The target is a type II toxin-antitoxin system toxin of the RelE/ParE family, from Corallococcus. The site is mostly helical, mixing aromatic and polar side chains, with a strand alongside.

Target sequence: MSQSSARNRLVLPYRVHYAPPAWREVGRMSSEAFEALQQTLARLAERSKTHDSVAGPARHRVEGHDLELVYEKDPRASTLTLLAVTRLG

Starting binder, a nanobody: QVQLVESGGGLVQAGGSLRLSCAASGFTFSNLPVAWFRRAPGKEREFVAAIEAGDGRTFYTDSVKGRFTISRDHAKNTVSLQMNSLRPEDTAVYYCATADVRKGSPYWGQGTRVTVSA

Co-folded model of the target and the binder:
């Protein structure tokens, strides 16, 4: 007995949105950096054990690409908004 | 083979209009965020416009607001950029790209050239 489809349907990742500052930085990225950003966002958008975040925007460093993300989760809307991307270096 | 293909570029006089199209080949992007970027000669690539997945919210860089309109055609699996009141400074190669993290596959098209003559 591997699984039922009902259980799989209950685990939905956050939908990712980009704020305008983040879109502007995406337009300046290499394809490699953009791909790393997408992979990082996919991991961040996975369902978290933290159900409601009362903290404001969170930060995450993208290893190996000298980038820092500022993002915010809205559990009620099931959205993760990428607010900004900053080049570190 | 998975790719994005831009079309609709060309030569137009200032004040004229062009409509660019971005079509996905090998995948469906009707529920993916899509953005247009441009690179003018001697300049860095810059963001132009984007349309979000889901609610379809749109965003524009300040220099094109009121002149450019991004839209999505779900039936044709395309995203378009309607460019009105074109100016010589809009001259650039225009690229579309996806930004959906669920696929983990960011794609850039090869670009379509837009030349706006005075």
């Amino acid at each position: 007995m591997s699984q039922s489809s009902a259980r799989n349907r209950l685990v939905l990742p956050y939908r990712v949105h980009y704020a305008p500052p983040a879109w502007r930085e995406v337009g300046r990225m290499s394809s490699e950096a953009f791909e790393a950003l997408q992979q990082t966002l996919a991991r961040l958008a996975e369902r978290s054990k933290t159900h409601d975040s009362v903290a404001g925007p969170a930060r995450h460093r993208v290893e190996g690409h000298d980038l820092e993300l500022v993002y915010e989760k809205d559990p009620r809307a099931s959205t993760l908004t990428l607010l900004a991307v900053t080049r570190l270096g | 083979q998975v790719q994005l293909v831009e079309s609709g570029g060309g030569l137009v006089q200032a004040g004229g209009s062009l409509r660019l199209s971005c079509a996905a080949s090998g995948f469906t992007f009707s529920n993916l965020p899509v953005a247009w970027f441009r690179r003018a000669p001697g300049k860095e690539r810059e963001f132009v416009a984007a349309i979000e997945a889901g609610d379809g919210r749109t965003f524009y860089t300040d220099s094109v607001k009121g002149r450019f309109t991004i839209s999505r055609d779900h039936a044709k699996n395309t995203v378009s950029l309607q460019m009105n009141s074109l100016r010589p400074e809009d001259t650039a190669v225009y690229y579309c790209a996806t930004a959906d993290v669920r696929k983990g596959s960011p794609y850039w098209g090869q670009g379509t050239r837009v030349t706006v003559s005075a």

Numbering runs sequentially along each chain, not by an antibody scheme. Every structure and binding outcome here is predicted, and none has been measured. Each step mutates the incumbent, the best design so far.

## Step 1: A53S

Binder A53, in CDR2, grazes target H17. Would A53S strengthen the binder's grip?

No, predicted binding stays roughly where it was. Serine also only brushes H17, so its hydroxyl apparently adds little. Alanine stays.

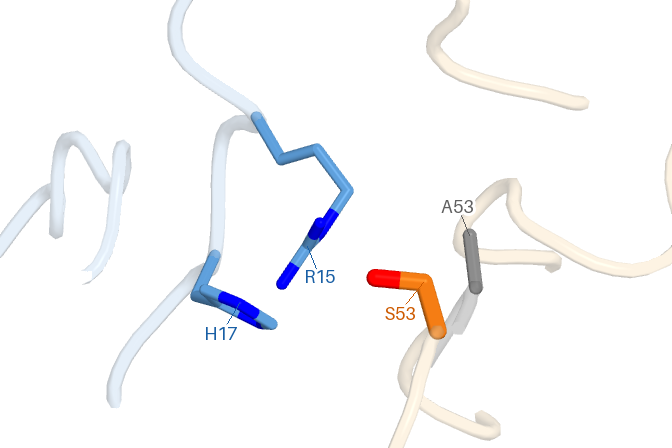
A53S, with the old side chain in gray, the new in orange, and target R15 and H17 in blue. Dashes in these pictures mark polar contacts in a single prediction; the description keeps to bonds found in a majority of the models.

## Step 2: E52M

Binder E52, in CDR2, rests against target H17 and hydrogen-bonds to it and to the target's Y18 backbone. A colleague expects E52M to bind more poorly. Does the prediction agree?

Yes, it does. No reliable pose emerges, plausibly because methionine cannot replace those hydrogen bonds. Glutamate stays.

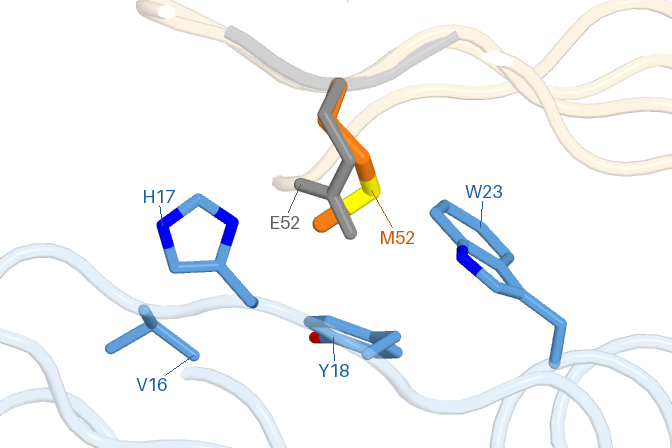
E52M overlaid on the earlier pose, with target V16, H17, Y18 and W23.

## Step 3: A35E

Binder A35, in CDR1, lies against target W23. What does A35E do to binding?

It reduces predicted binding and is dropped. The variant finds no convincing placement, probably because a charge is costly to bury beside the tryptophan ring.

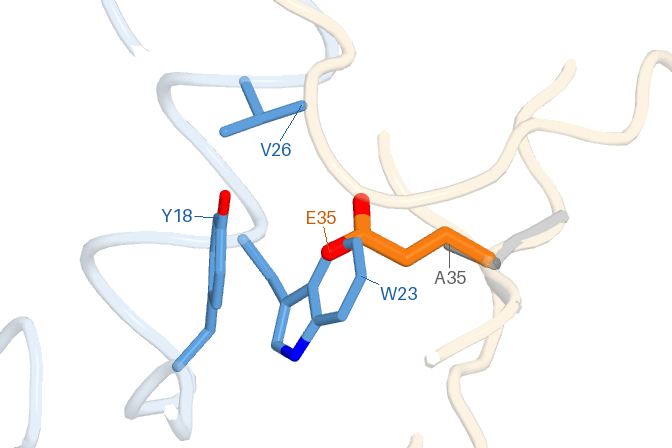
A35E overlaid on the earlier pose, with target Y18, W23 and V26.

## Step 4: D55L

Binder D55, in CDR2, just reaches target H17. Would D55L bind better or worse than the incumbent?

Neither, as predicted binding is similar. Leucine makes no lasting contact, and binder E52 loses its bond to the target's Y18 backbone at little apparent cost. The incumbent stands.

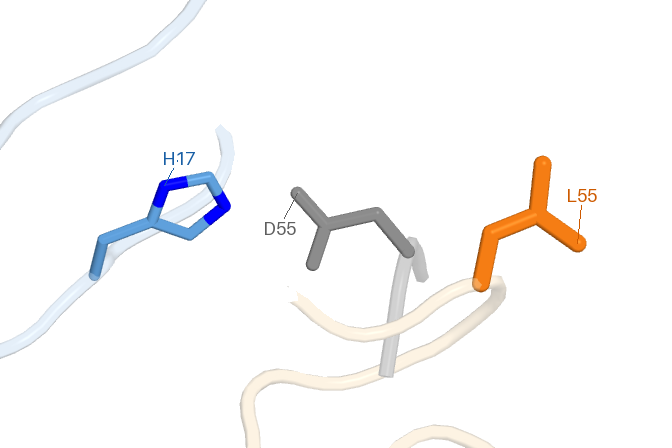
D55L with target H17.

## Step 5: A50L

Binder A50, in CDR2, sits against target W23. Would A50L tighten the grip?

No, modelled binding hardly moves, and alanine stays. Leucine still meets W23, suggesting room for a larger nonpolar group. Binder E52 again loses its bond to target Y18.

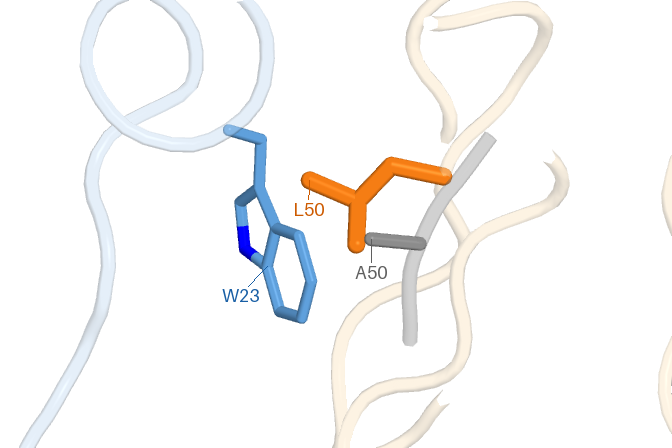
A50L with target W23.

## Step 6: T98R and P106L

In CDR3, binder T98 skims target F34, while binder P106 covers target F34, E35 and Q38. Is a colleague justified in thinking that T98R with P106L binds more poorly?

Yes, predicted binding falls, and both are discarded. No dependable pose results. Crowding near F34 is possible, but neither mutation can be blamed alone.

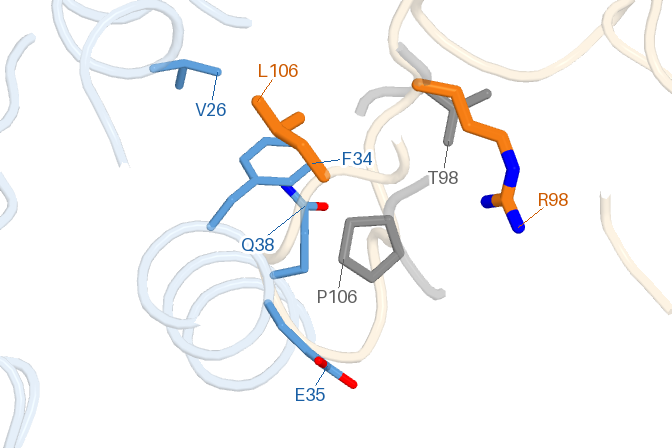
T98R and P106L overlaid on the earlier pose, with target V26, F34, E35 and Q38.

## Step 7: S105R

Binder S105, in CDR3, has no consistent target contact. What is the binding consequence of S105R?

Predicted binding is enhanced, making this the incumbent. Arginine only brushes target Q38, and binder E44 loses its salt bridge with target R28, so the contacts do not explain the gain.

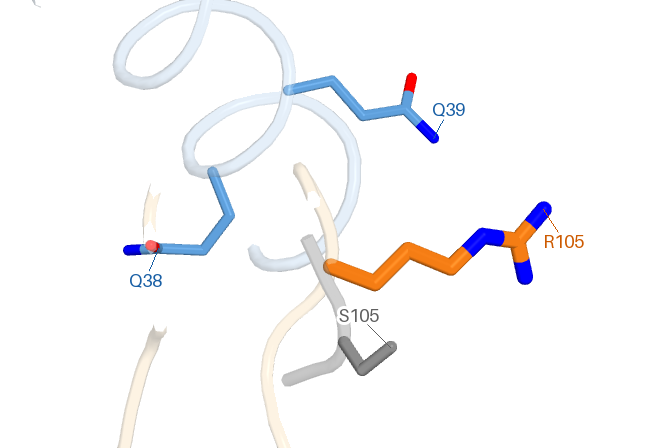
S105R with target Q38 and Q39.

## Step 8: F59I and P106T

Binder F59, in CDR2, leans on target P20, and binder P106 on target F34, E35 and Q38. Would F59I with P106T bind better or worse?

Far better, by prediction, and both are carried forward. Each keeps its predecessor's partners. Binder E44 regains its salt bridge with target R28, binder R45 hydrogen-bonds to the target's G27 backbone, and binder A99 meets target F34. The interface may settle more snugly, though the credit cannot be divided.

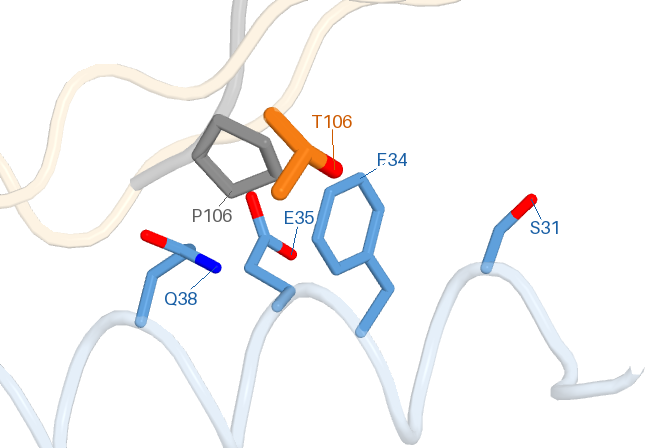
P106T with target S31, F34, E35 and Q38.

## Step 9: V101I

Binder V101, in CDR3, nestles among target V16, L41 and A42. Would V101I strengthen the grip?

No, it greatly weakens predicted binding, so valine stays. Isoleucine merely skims target Q38 and A42, and the pose shifts. Despite new contacts elsewhere, binder A35 and F37 leave target W23, and F37 also leaves target V26. The pocket seems too tight for another carbon.

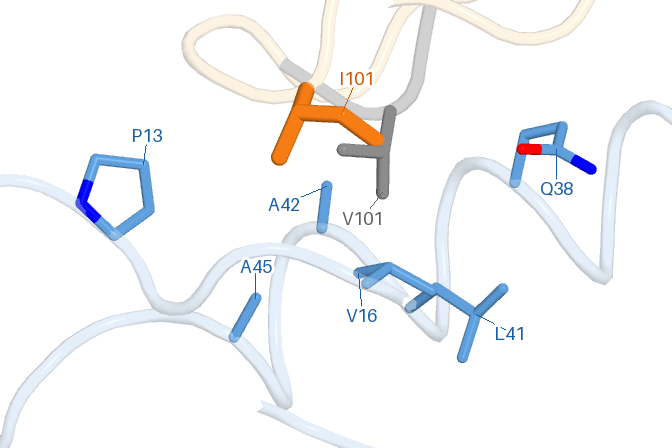
V101I with target V16, Q38, L41 and A42.

## Step 10: T106N

Binder T106 lies across target F34, E35 and Q38. Does T106N bind more poorly, as a colleague suspects?

Yes, computed binding is weaker, and the incumbent holds. Asparagine keeps only F34, apparently giving up contacts without compensation.

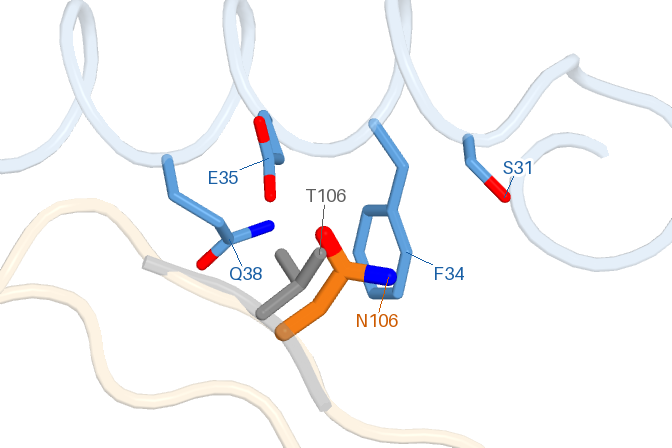
T106N with target S31, F34, E35 and Q38.

## Step 11: T106G

T106G removes the binder side chain touching target F34, E35 and Q38. How does binding respond?

It is predicted to improve, and the mutation is kept. The glycine backbone hydrogen-bonds to target E35, and binder framework residue W108 gains contact with target V26 and S31. Glycine's small size and flexibility may permit a closer approach.

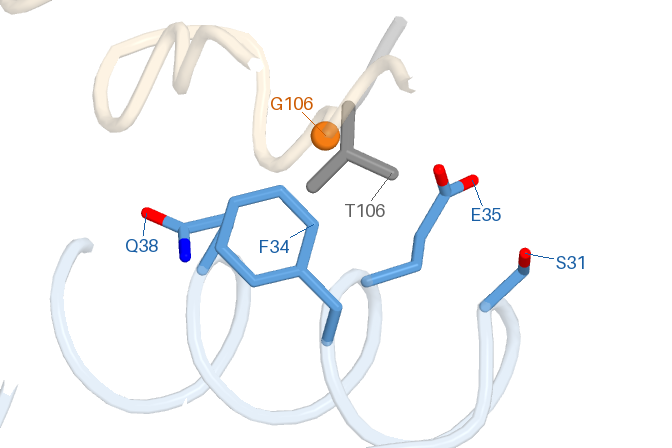
T106G with target S31, F34, E35 and Q38.

## Step 12: A50R and A97P

Binder A50 contacts target W23, and binder A97, in CDR3, grazes target F34. Would A50R with A97P bind better or worse?

Far worse in the prediction, so neither is kept. Arginine lies against target Y18 and W23, and proline against F34. A buried charge or a strained backbone could outweigh these contacts, but the pairing leaves the cause open.

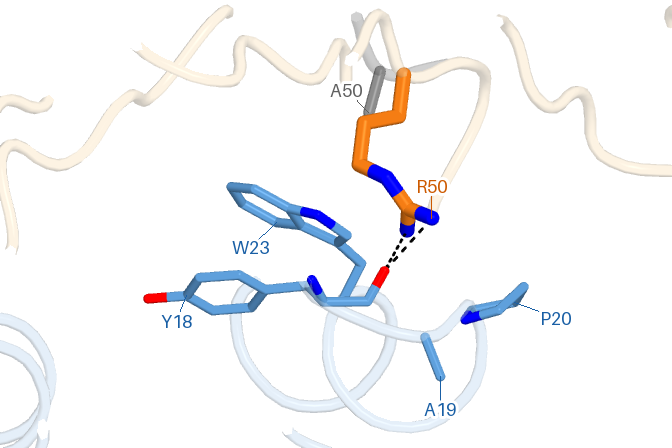
A50R with target Y18, A19, P20 and W23.

## Step 13: F29I

Binder F29, in CDR1, makes no persistent target contact. Would F29I improve the hold?

No, expected binding is about the same, probably because isoleucine does not engage the target either. Phenylalanine stays.

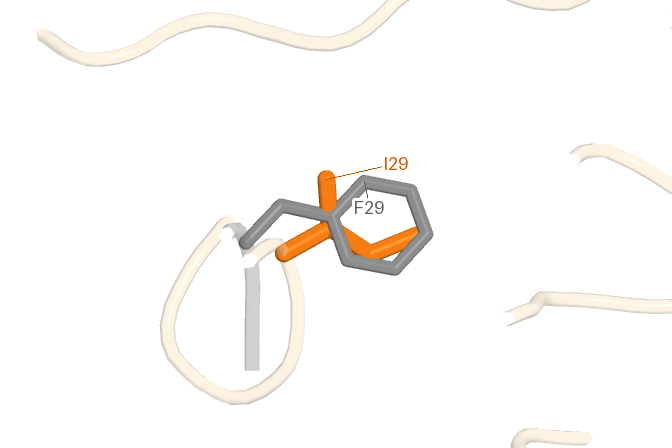
F29I, with no target residue close enough to draw.

## Step 14: A35V and E52M

Binder A35 touches target W23, and binder E52 hydrogen-bonds to target H17. A colleague thinks A35V with E52M binds more poorly. Is that so?

Yes, predicted binding drops sharply, and both are rejected. Both new residues touch W23, but the H17 bond disappears. Binder F37, E44 and W108 lose target W23, R28 and V26, respectively. E52M hurt alone earlier and likely contributes, while valine's share is unknown.

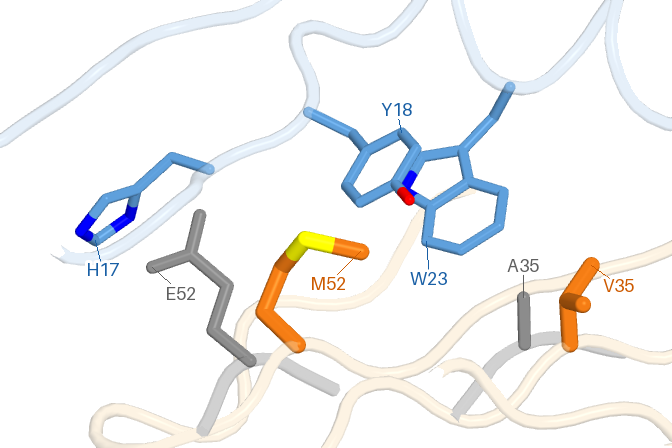
A35V and E52M with target H17, Y18 and W23.

## Step 15: T28S

Binder T28, in CDR1, has no regular partner on the target. What does T28S mean for binding?

Predicted binding is essentially unaltered, and threonine stays. Serine also lacks a partner, so the missing methyl presumably matters little.

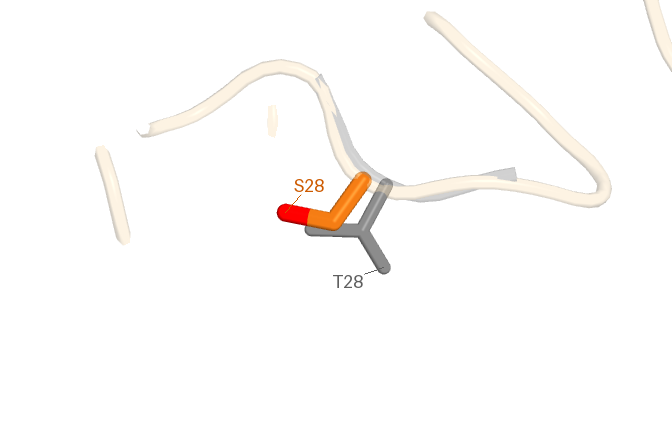
T28S, with no target residue near enough to show.

## Step 16: A99H

Binder A99, in CDR3, now rests on target Q38. Would A99H bind better or worse?

Much worse, as modelled, so alanine stays. Histidine adds a hydrogen bond to Q38, but binder P33, V101 and W108 lose target W23, L41 and S31, respectively. The ring may wedge the surfaces apart.

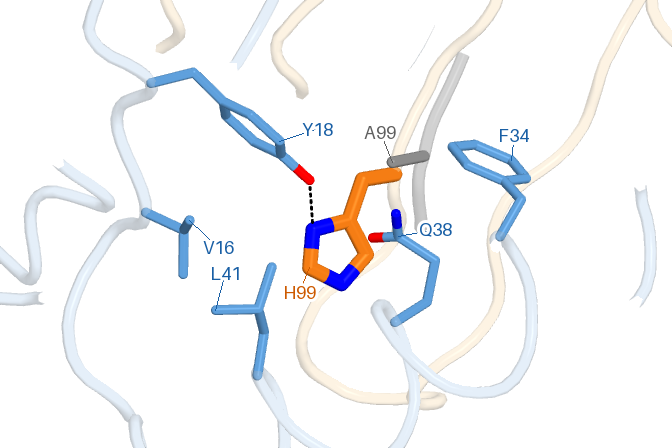
A99H with target V16, Y18, F34, Q38 and L41.

## Step 17: V101T and G104L

In CDR3, binder V101 contacts target V16, L41 and A42, while binder G104 skims target E35, Q38 and Q39. Would V101T with G104L strengthen the grip?

No, the predicted grip weakens, and the incumbent stands. Threonine keeps valine's partners and hydrogen-bonds to Q38, leucine meets Q39, and binder W108 loses target S31. Either polarity in a greasy pocket or leucine's bulk could be responsible.

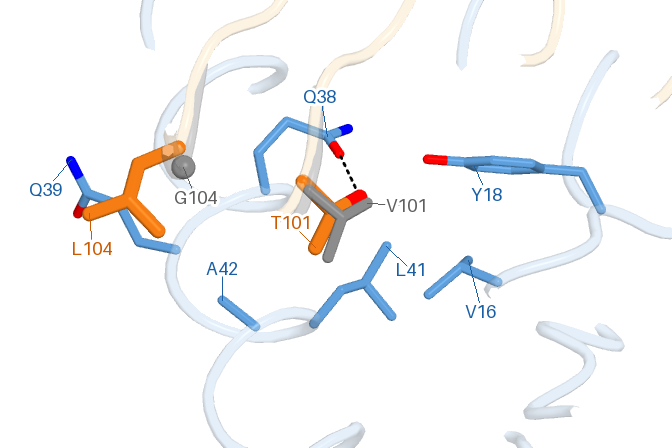
V101T and G104L with target V16, Q38, Q39, L41 and A42.

## Step 18: G104A

Binder G104 lightly touches target E35, Q38 and Q39. Does G104A bind more poorly, as a colleague believes?

No, predicted binding is comparable, and glycine stays. Alanine settles against Q39, perhaps offsetting the contacts that binder V101 and W108 lose with target L41 and S31.

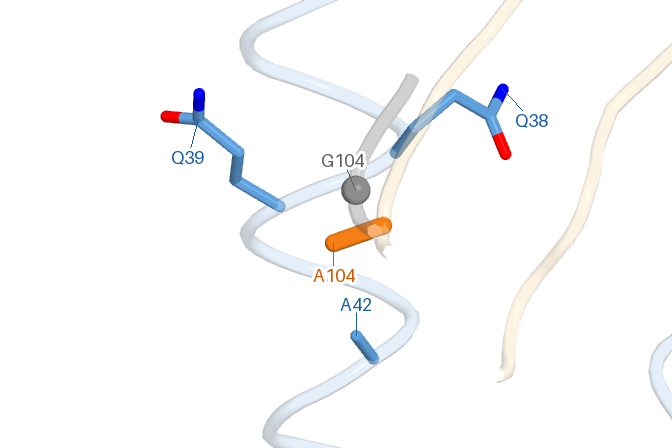
G104A with target Q38, Q39 and A42.

## What the target wants

The best design comes from step 11 and carries F59I, S105R and P106G relative to the start. It is predicted to bind far better than the starting nanobody, with a confidently modelled interface.

Final binder: QVQLVESGGGLVQAGGSLRLSCAASGFTFSNLPVAWFRRAPGKEREFVAAIEAGDGRTIYTDSVKGRFTISRDHAKNTVSLQMNSLRPEDTAVYYCATADVRKGRGYWGQGTRVTVSA

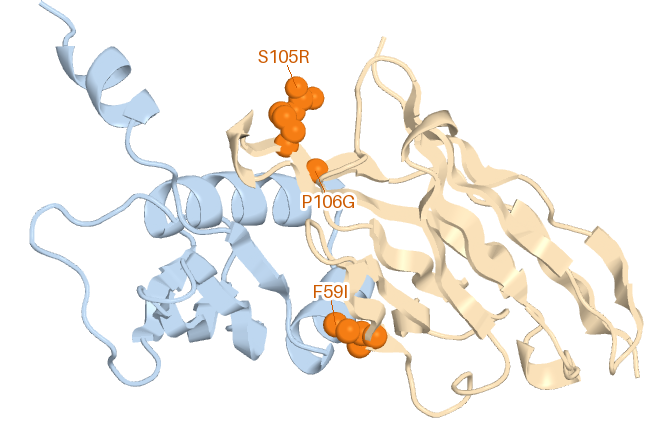
The final complex, with the target pale blue, the binder pale orange and side chains that differ from the start as orange spheres.

The predictions favor a nonpolar cradle for target W23, built from binder P33, A35, F37, F47 and A50, with binder I59 on target P20. Leucine is tolerated at binder position 50, whereas glutamate at 35 is disfavored. Valine at binder position 101 suits the pocket of target V16, L41 and A42.

Polar contacts complete the modelled interface. Binder E52 hydrogen-bonds to target H17 and binder R45 to the target's G27 backbone, while binder E44 and R105 form salt bridges with target R28 and E35, respectively.

Against the helix, the predictions favor small binder residues: alanine at 99 and glycine at 106, whose backbone bonds to target E35 while binder W108 covers target V26, S31 and F34. They argue against trading binder E52's hydrogen bonding for a nonpolar side chain, and against extra bulk at binder positions 99 and 101, even when it brings a new contact.